# A nanobody against a Maricaulis endonuclease domain-containing protein

The starting design was a 123-residue nanobody (VHH) set against an endonuclease domain-containing protein from Maricaulis sp., or possibly one domain of it.

Target sequence: MSNSSVRLSDPSSARDSRPRRYQDARIALWKRICARQLGGYDFRPDAVIAGHTVDFACETAHLAIDIHSGDTAEAAVFDEARIADIEASGYLVLHIWQNDILHEPDKLMPMIARALTWRGSDPDADGRAPG

Starting nanobody: QVKLEESGGGSVQAGGSLRLSCAASGHTFRIFAMGWFRQVPGKEREGVARIRTIGGSTWYADSVRDRFTISQDNAKNTVYLQMNSLKLEDTAIYYCTLMFGTRRASPADVLVWGQGTQVTVSS

Computed backbone of the complex, before any changes:
Amino acid sequence: MSNSSVRLSDPSSARDSRPRRYQDARIALWKRICARQLGGYDFRPDAVIAGHTVDFACETAHLAIDIHSGDTAEAAVFDEARIADIEASGYLVLHIWQNDILHEPDKLMPMIARALTWRGSDPDADGRAPG
Amino acid sequence: QVKLEESGGGSVQAGGSLRLSCAASGHTFRIFAMGWFRQVPGKEREGVARIRTIGGSTWYADSVRDRFTISQDNAKNTVYLQMNSLKLEDTAIYYCTLMFGTRRASPADVLVWGQGTQVTVSS
Repeated sequence: MSNSSVRLSDPSSARDSRPRRYQDARIALWKRICARQLGGYDFRPDAVIAGHTVDFACETAHLAIDIHSGDTAEAAVFDEARIADIEASGYLVLHIWQNDILHEPDKLMPMIARALTWRGSDPDADGRAPG
Repeated sequence: QVKLEESGGGSVQAGGSLRLSCAASGHTFRIFAMGWFRQVPGKEREGVARIRTIGGSTWYADSVRDRFTISQDNAKNTVYLQMNSLKLEDTAIYYCTLMFGTRRASPADVLVWGQGTQVTVSS
């Protein structure tokens, strides 16, 4: 049984109230990172870090992914305190625009892989995130 | 491949202002931050300011807080550093950077360095 058979979200959940494009981007990204297919790293959907739900997380690399609609005002309102909490837990948060996933996925995936490799080679990543 | 081009450096008297610009060319994904570092000869590069591409959240070194303002124009893939109330100790080479969007600006997070632009503050 592989992670690719797991549904990302329950249609009745609060996350399903988000715009359709966001949900399409979430599904599209999951298809490319599930089942360890991106560099052998294991991602978990809807991970909770410091009380905040992120779209995906890789625990071994301490990397979290948040998908954004590109609403700059809404993102600015939420990002500072939430990001600080997640980073204090040792995670790097990648903020990925939904349209980069939907329209440029082949160019995006190497950048995510670059971040995973950077985190995996960091001496502080063996049990701690970089400062 | 992303390239960073700085402009706006130069000489100014203490108390004056300068505005640095940095244009990114190549494909810059919205998963990164841009920022400014500076280097005084004989010292290590230190973070000055950083702005996340998504959300626009900022960070400043304590030495420049309330005097410097970082901003961005995402349509032009450009960031700006407005430097007001300049002091002699602000004299340095200023580097534009593309980096991971961490809470603070650390050299370890830098993916791409610009060539640097000299800022000289005189009395």

Numbering is sequential along each chain rather than by an antibody scheme. All structures and outcomes here are computed predictions, unverified by experiment.

The nanobody engaged the target with all three binding loops. In CDR1, Phe29, Ile31 and Phe32 covered a patch including target Leu108 and Met111, Arg30 lay against target Trp97, and Ile31 paired its backbone with that of target His95. In CDR2, Ile54 rested on target His68 and the His95 to Trp97 strand, while Arg52 formed a salt bridge with target Glu87. In CDR3, Phe100 sat against target Leu92, Ala115 and Trp118, and the backbones of Arg103 and Ala108 hydrogen-bonded to target Glu87 and Trp118, respectively.

Each step edited the best design so far, called the reference, and was judged against it.

## Step 1: Phe100Pro

Phe100Pro sent predicted binding sharply downward. The CDR3 phenylalanine had lain against target Leu92, Ala115 and Trp118, and with proline the complex had no reliable placement. Proline offers less nonpolar surface and constrains the backbone, and either could have contributed. Phe100 stayed.

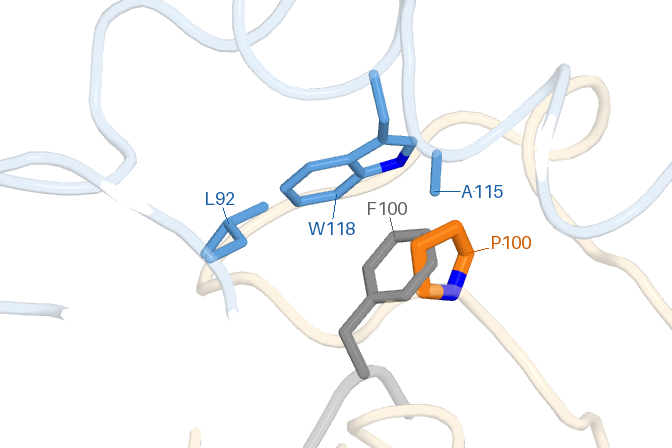
Phe100Pro near target Leu92, Ala115 and Trp118, with the old side chain gray, the new one orange and target residues blue. Here and below, any dashes link polar atoms that lie close in one sampled model; the description keeps to bonds found in a majority of the models.

## Step 2: Thr102Lys

When Thr102Lys was introduced, the modelled complex was about as tight as before. The CDR3 threonine had only grazed target Glu87 and Leu92, whereas lysine reached target Asp126 in a shifted pose. In CDR1, His27 and Ile31 gained contacts while Phe29 lost some, so the changes may have cancelled. The edit was not kept.

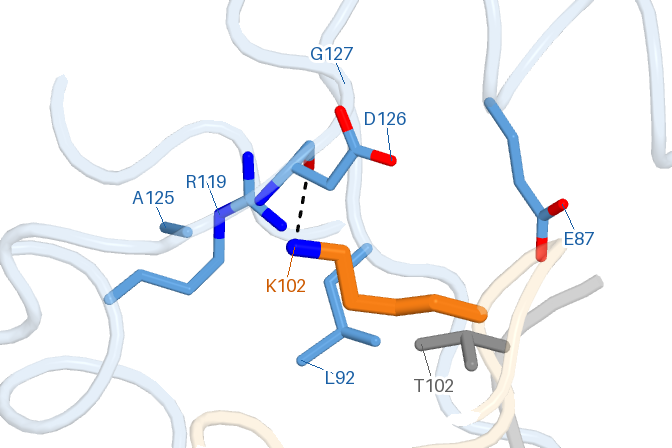
Thr102Lys with target Glu87, Leu92 and Asp126.

## Step 3: Thr102Ser

Thr102Ser rendered the binder neither more nor less potent in the prediction. Serine gave up threonine's faint contacts, while binder Phe100 picked up target Arg114 and binder Ile54 left target Ile96. The threonine methyl apparently contributed little, and the reference stood.

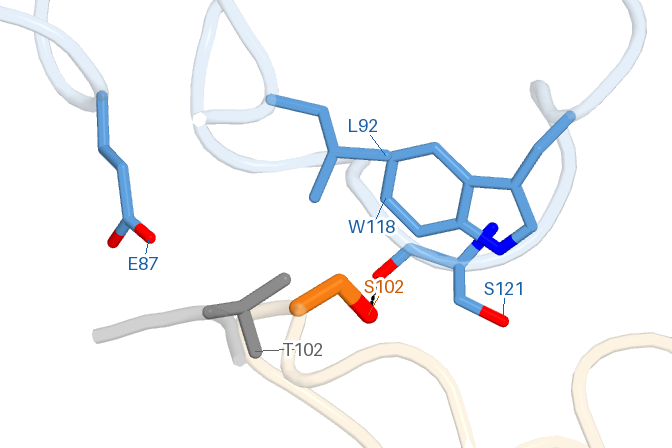
Thr102Ser with target Glu87, Leu92 and Trp118.

## Step 4: Arg52Lys

The Arg52Lys variant was predicted to bind about as well as the reference. The pose moved, but lysine preserved the CDR2 salt bridge to target Glu87, suggesting that either long, positive side chain could serve. Arginine was retained.

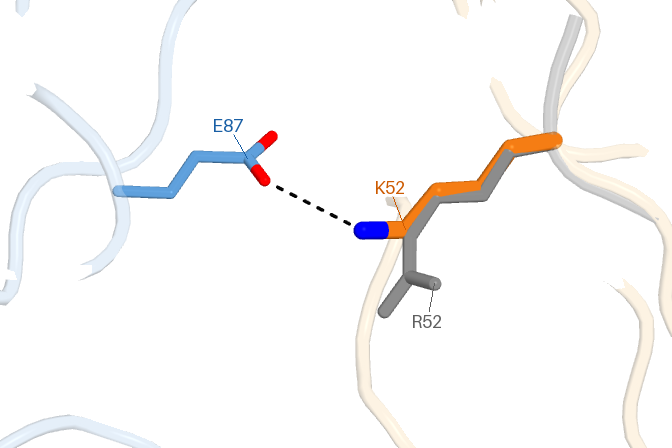
Arg52Lys with target Glu87, the old binder overlaid on the new pose.

## Step 5: Phe32Lys

Checked computationally, Phe32Lys looked like a downgrade. The CDR1 ring had rested on target Met111, and the lysine variant found no dependable pose. Putting a charge against this nonpolar helix surface probably cost hydration without providing a partner. The edit was dropped.

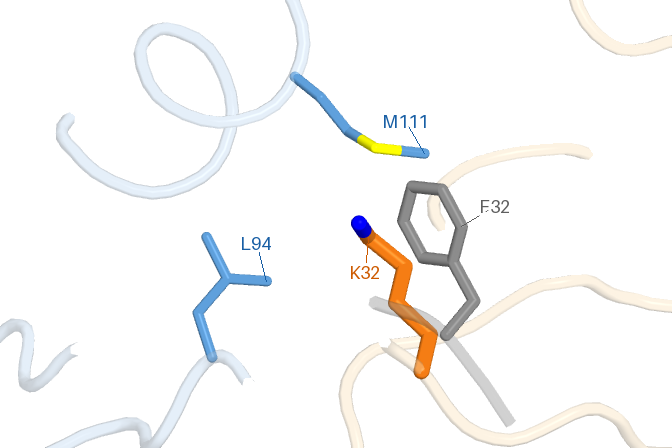
Phe32Lys with target Leu94 and Met111.

## Step 6: Thr102His

With Thr102His, predicted binding moved upward. Histidine brushed target Glu87 and Leu92, as threonine had, and also Tyr91. Meanwhile binder Phe29 lost its hold on target Asp100 and Leu108, and binder Ile31 stopped resting on target His95. These contacts did not explain the gain. The variant became the reference.

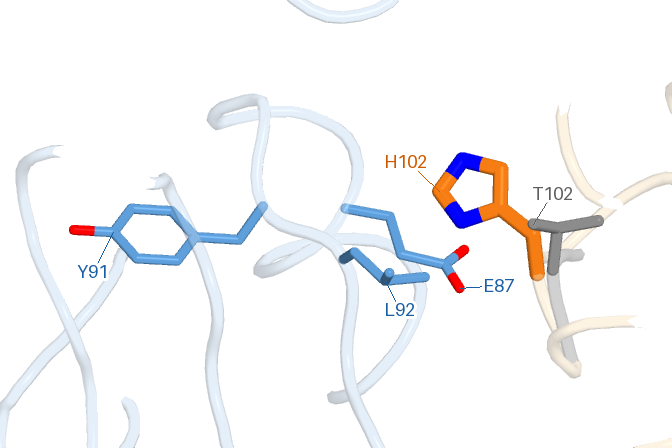
Thr102His with target Glu87, Tyr91 and Leu92.

## Step 7: Ser106Arg

When Ser106Arg was added, the complex was predicted to be tighter. Neither side chain at this CDR3 position touched the target consistently, but binder Ser57 gained target Phe78 and binder Arg103 gained target Ile83. The benefit may have been indirect, through loop shape or attraction to an acidic target. Arg106 was carried forward alongside His102.

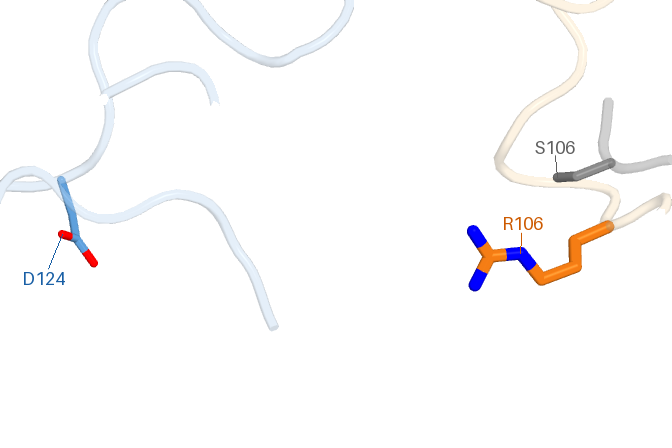
Ser106Arg with target Asp124.

## Step 8: Arg52Tyr

Arg52Tyr rendered the binder far less potent in the prediction. In the current reference, Arg52 lay on target Phe78 and formed its salt bridge with Glu80 rather than Glu87. Tyrosine kept Phe78 and added target His95 in an altered pose, but lost the charge pair. Aromatic contact seemed a poor substitute, and the edit was discarded.

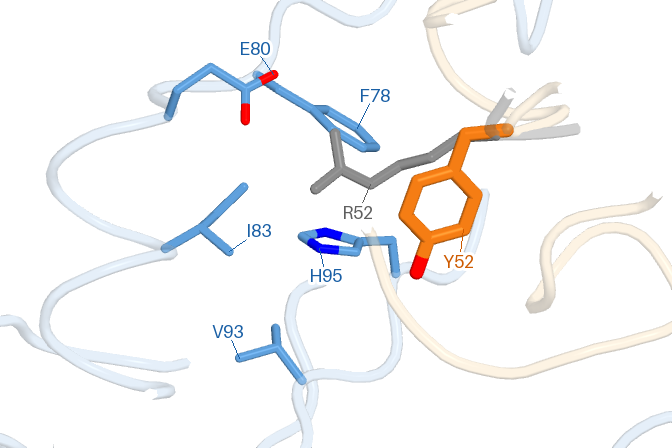
Arg52Tyr with target Phe78, Glu80 and His95.

## Step 9: Val110Leu

The Val110Leu variant was expected to be much less able to bind. The CDR3 valine had skimmed target Trp118, and leucine skimmed Arg114 instead as the binder shifted. New contacts formed, but the salt bridge from binder Arg30 to target Asp100 and the backbone bond from binder Gly55 to target Ala73 both disappeared. Valine may have helped set the loop's shape, and it stayed.

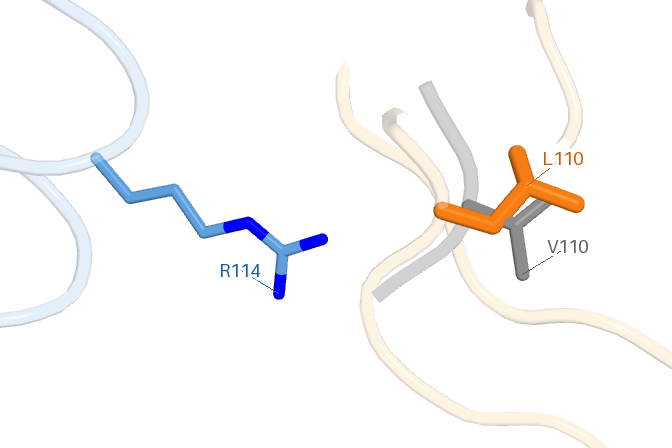
Val110Leu with target Arg114, the old binder overlaid on the new pose.

## Step 10: Gly55Ser

Checked in the model, Gly55Ser looked like a major downgrade. The CDR2 glycine had bonded backbone to backbone with target Ala73, whereas serine hydrogen-bonded to target Glu80 in a displaced pose. Binder Arg52 and Ser57 left target Phe78, and Arg30 lost its salt bridge. Glycine probably allowed a close approach or backbone turn that serine could not, and it was retained.

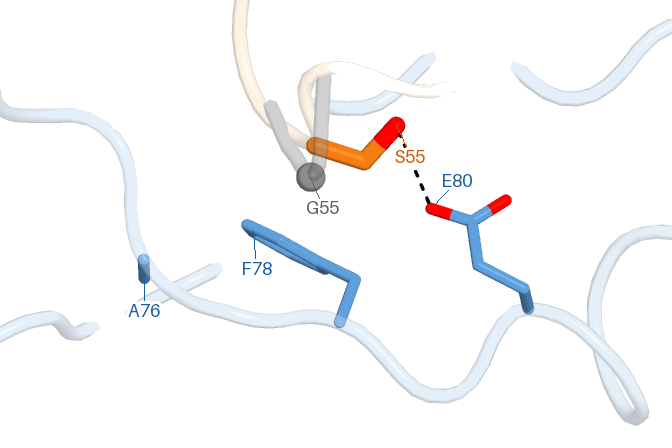
Gly55Ser with target Ala76, Phe78 and Glu80, the old binder overlaid on the new pose.

## Step 11: Arg52Glu

Arg52Glu drove predicted binding steeply downward. Glutamate lost the salt bridge to target Glu80 and made only glancing contact with Phe78, while binder Arg103 lost its backbone bond to target Glu87. Repulsion between acids was a likely cause. With lysine tolerated earlier and tyrosine not, the position appeared to need positive charge. The reference was unchanged.

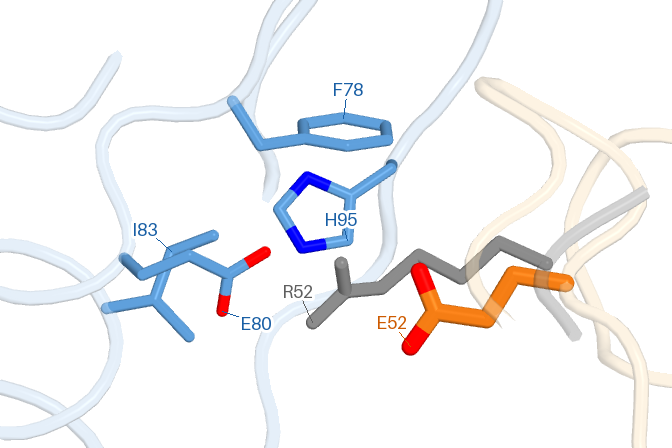
Arg52Glu with target Phe78, Glu80 and Ile83.

## Step 12: Leu111Phe

When Leu111Phe was introduced, the modelled complex was much weaker. The CDR3 leucine had rested on target Trp118, but phenylalanine lay on target Arg114 and the pose changed. Binder Arg30 lost its salt bridge, Gly55 its backbone bond and Arg52 its contact with target Phe78. The bulkier ring may have pushed the binder out of register. Leucine stayed.

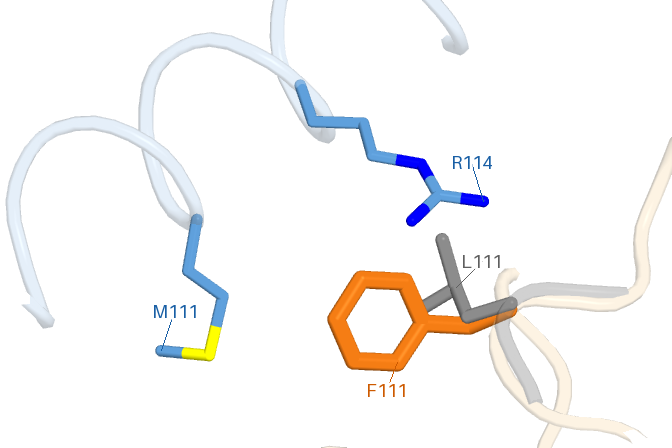
Leu111Phe with target Met111 and Arg114, the old binder overlaid on the new pose.

## Step 13: Arg103Ser

Arg103Ser rendered the binder more potent in the prediction. The CDR3 arginine had stretched across target Ile83, Ala84 and Glu87, forming a salt bridge with the last. Serine kept the backbone bond to Glu87 and replaced the salt bridge with a hydrogen bond. Binder His102 now settled against Glu87, and binder Ala108 regained its backbone bond to target Trp118. The shorter side chain probably let the loop sit closer, and this variant became the reference.

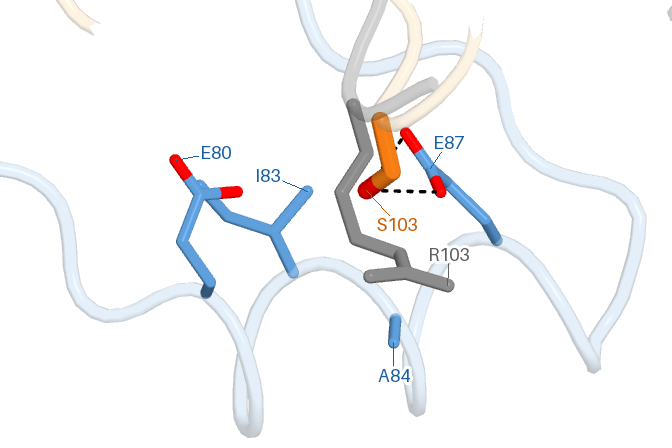
Arg103Ser with target Ile83, Ala84 and Glu87.

## Step 14: Pro107Ile

The Pro107Ile variant was predicted to be far less able to bind. Neither residue made lasting target contact from this CDR3 position. Binder His27 and Ser57 gained hydrogen bonds, but Ile54 left target His68 and Ser57 left target Phe78. Proline may have braced the loop, although the contacts could not establish that. The edit was dropped.

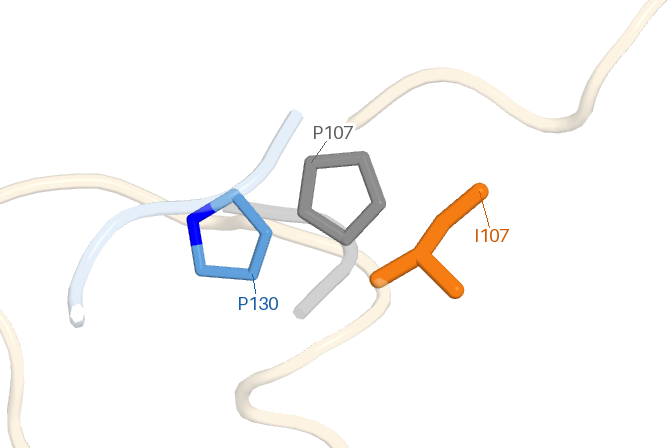
Pro107Ile with target Pro130.

## Step 15: His102Ser

Checked computationally, His102Ser looked like a wash. Histidine had rested on target Glu87, while serine only grazed Glu87 and Leu92. The earlier advantage of histidine may therefore have depended on neighbouring CDR3 residues, which had since changed. His102 remained.

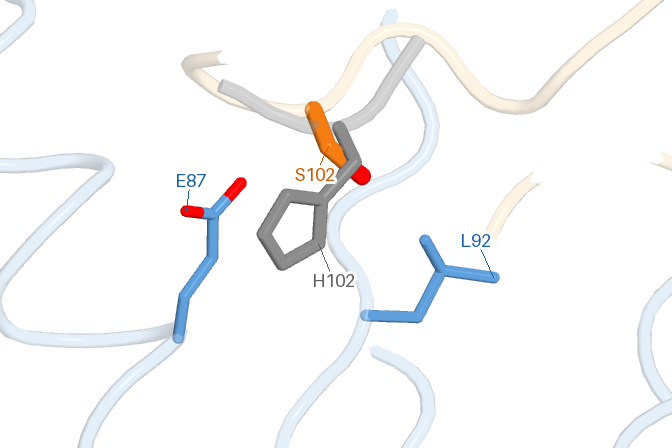
His102Ser with target Glu87 and Leu92.

## The final design

The best design carried Thr102His, Ser106Arg and Arg103Ser, all in CDR3. It was predicted to bind far better than the start, with a confidently modelled interface.

Final nanobody: QVKLEESGGGSVQAGGSLRLSCAASGHTFRIFAMGWFRQVPGKEREGVARIRTIGGSTWYADSVRDRFTISQDNAKNTVYLQMNSLKLEDTAIYYCTLMFGHSRARPADVLVWGQGTQVTVSS

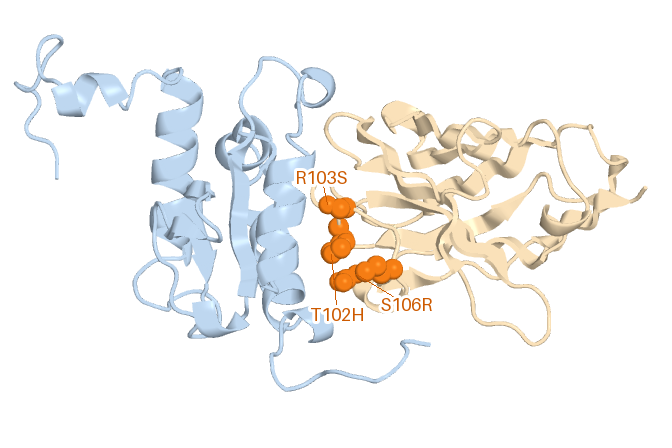
The final complex, with the target pale blue, the binder pale orange and side chains that differ from the start as orange spheres.

## What this target wants from a binder

The predictions favored nonpolar cover across the target's strands and adjoining helix. Binder Phe100 lay on target Leu92, Leu94, Ala115 and Trp118, and binder Phe32 on target Met111. Proline at the first position and lysine at the second both fared badly. Binder Phe29, Ile31 and Ile54 extended this cover, and Arg30 paired with target Asp100, though none of these was varied.

Near target Phe78, Glu80 and Glu87, the predictions favored a long, positive side chain at binder position 52, avoiding tyrosine or an acid, and glycine at 55 for the backbone bond to target Ala73. At binder position 103 they preferred a small hydrogen-bonding serine to arginine, so a salt bridge was not always the best choice.

Elsewhere in CDR3, the models favored arginine at 106 and accepted several polar residues at 102, with histidine helping in one context. They also favored keeping Pro107, Val110 and Leu111. These residues touched the target modestly or not at all, yet larger hydrophobic replacements disturbed contacts in the other loops and greatly weakened predicted binding.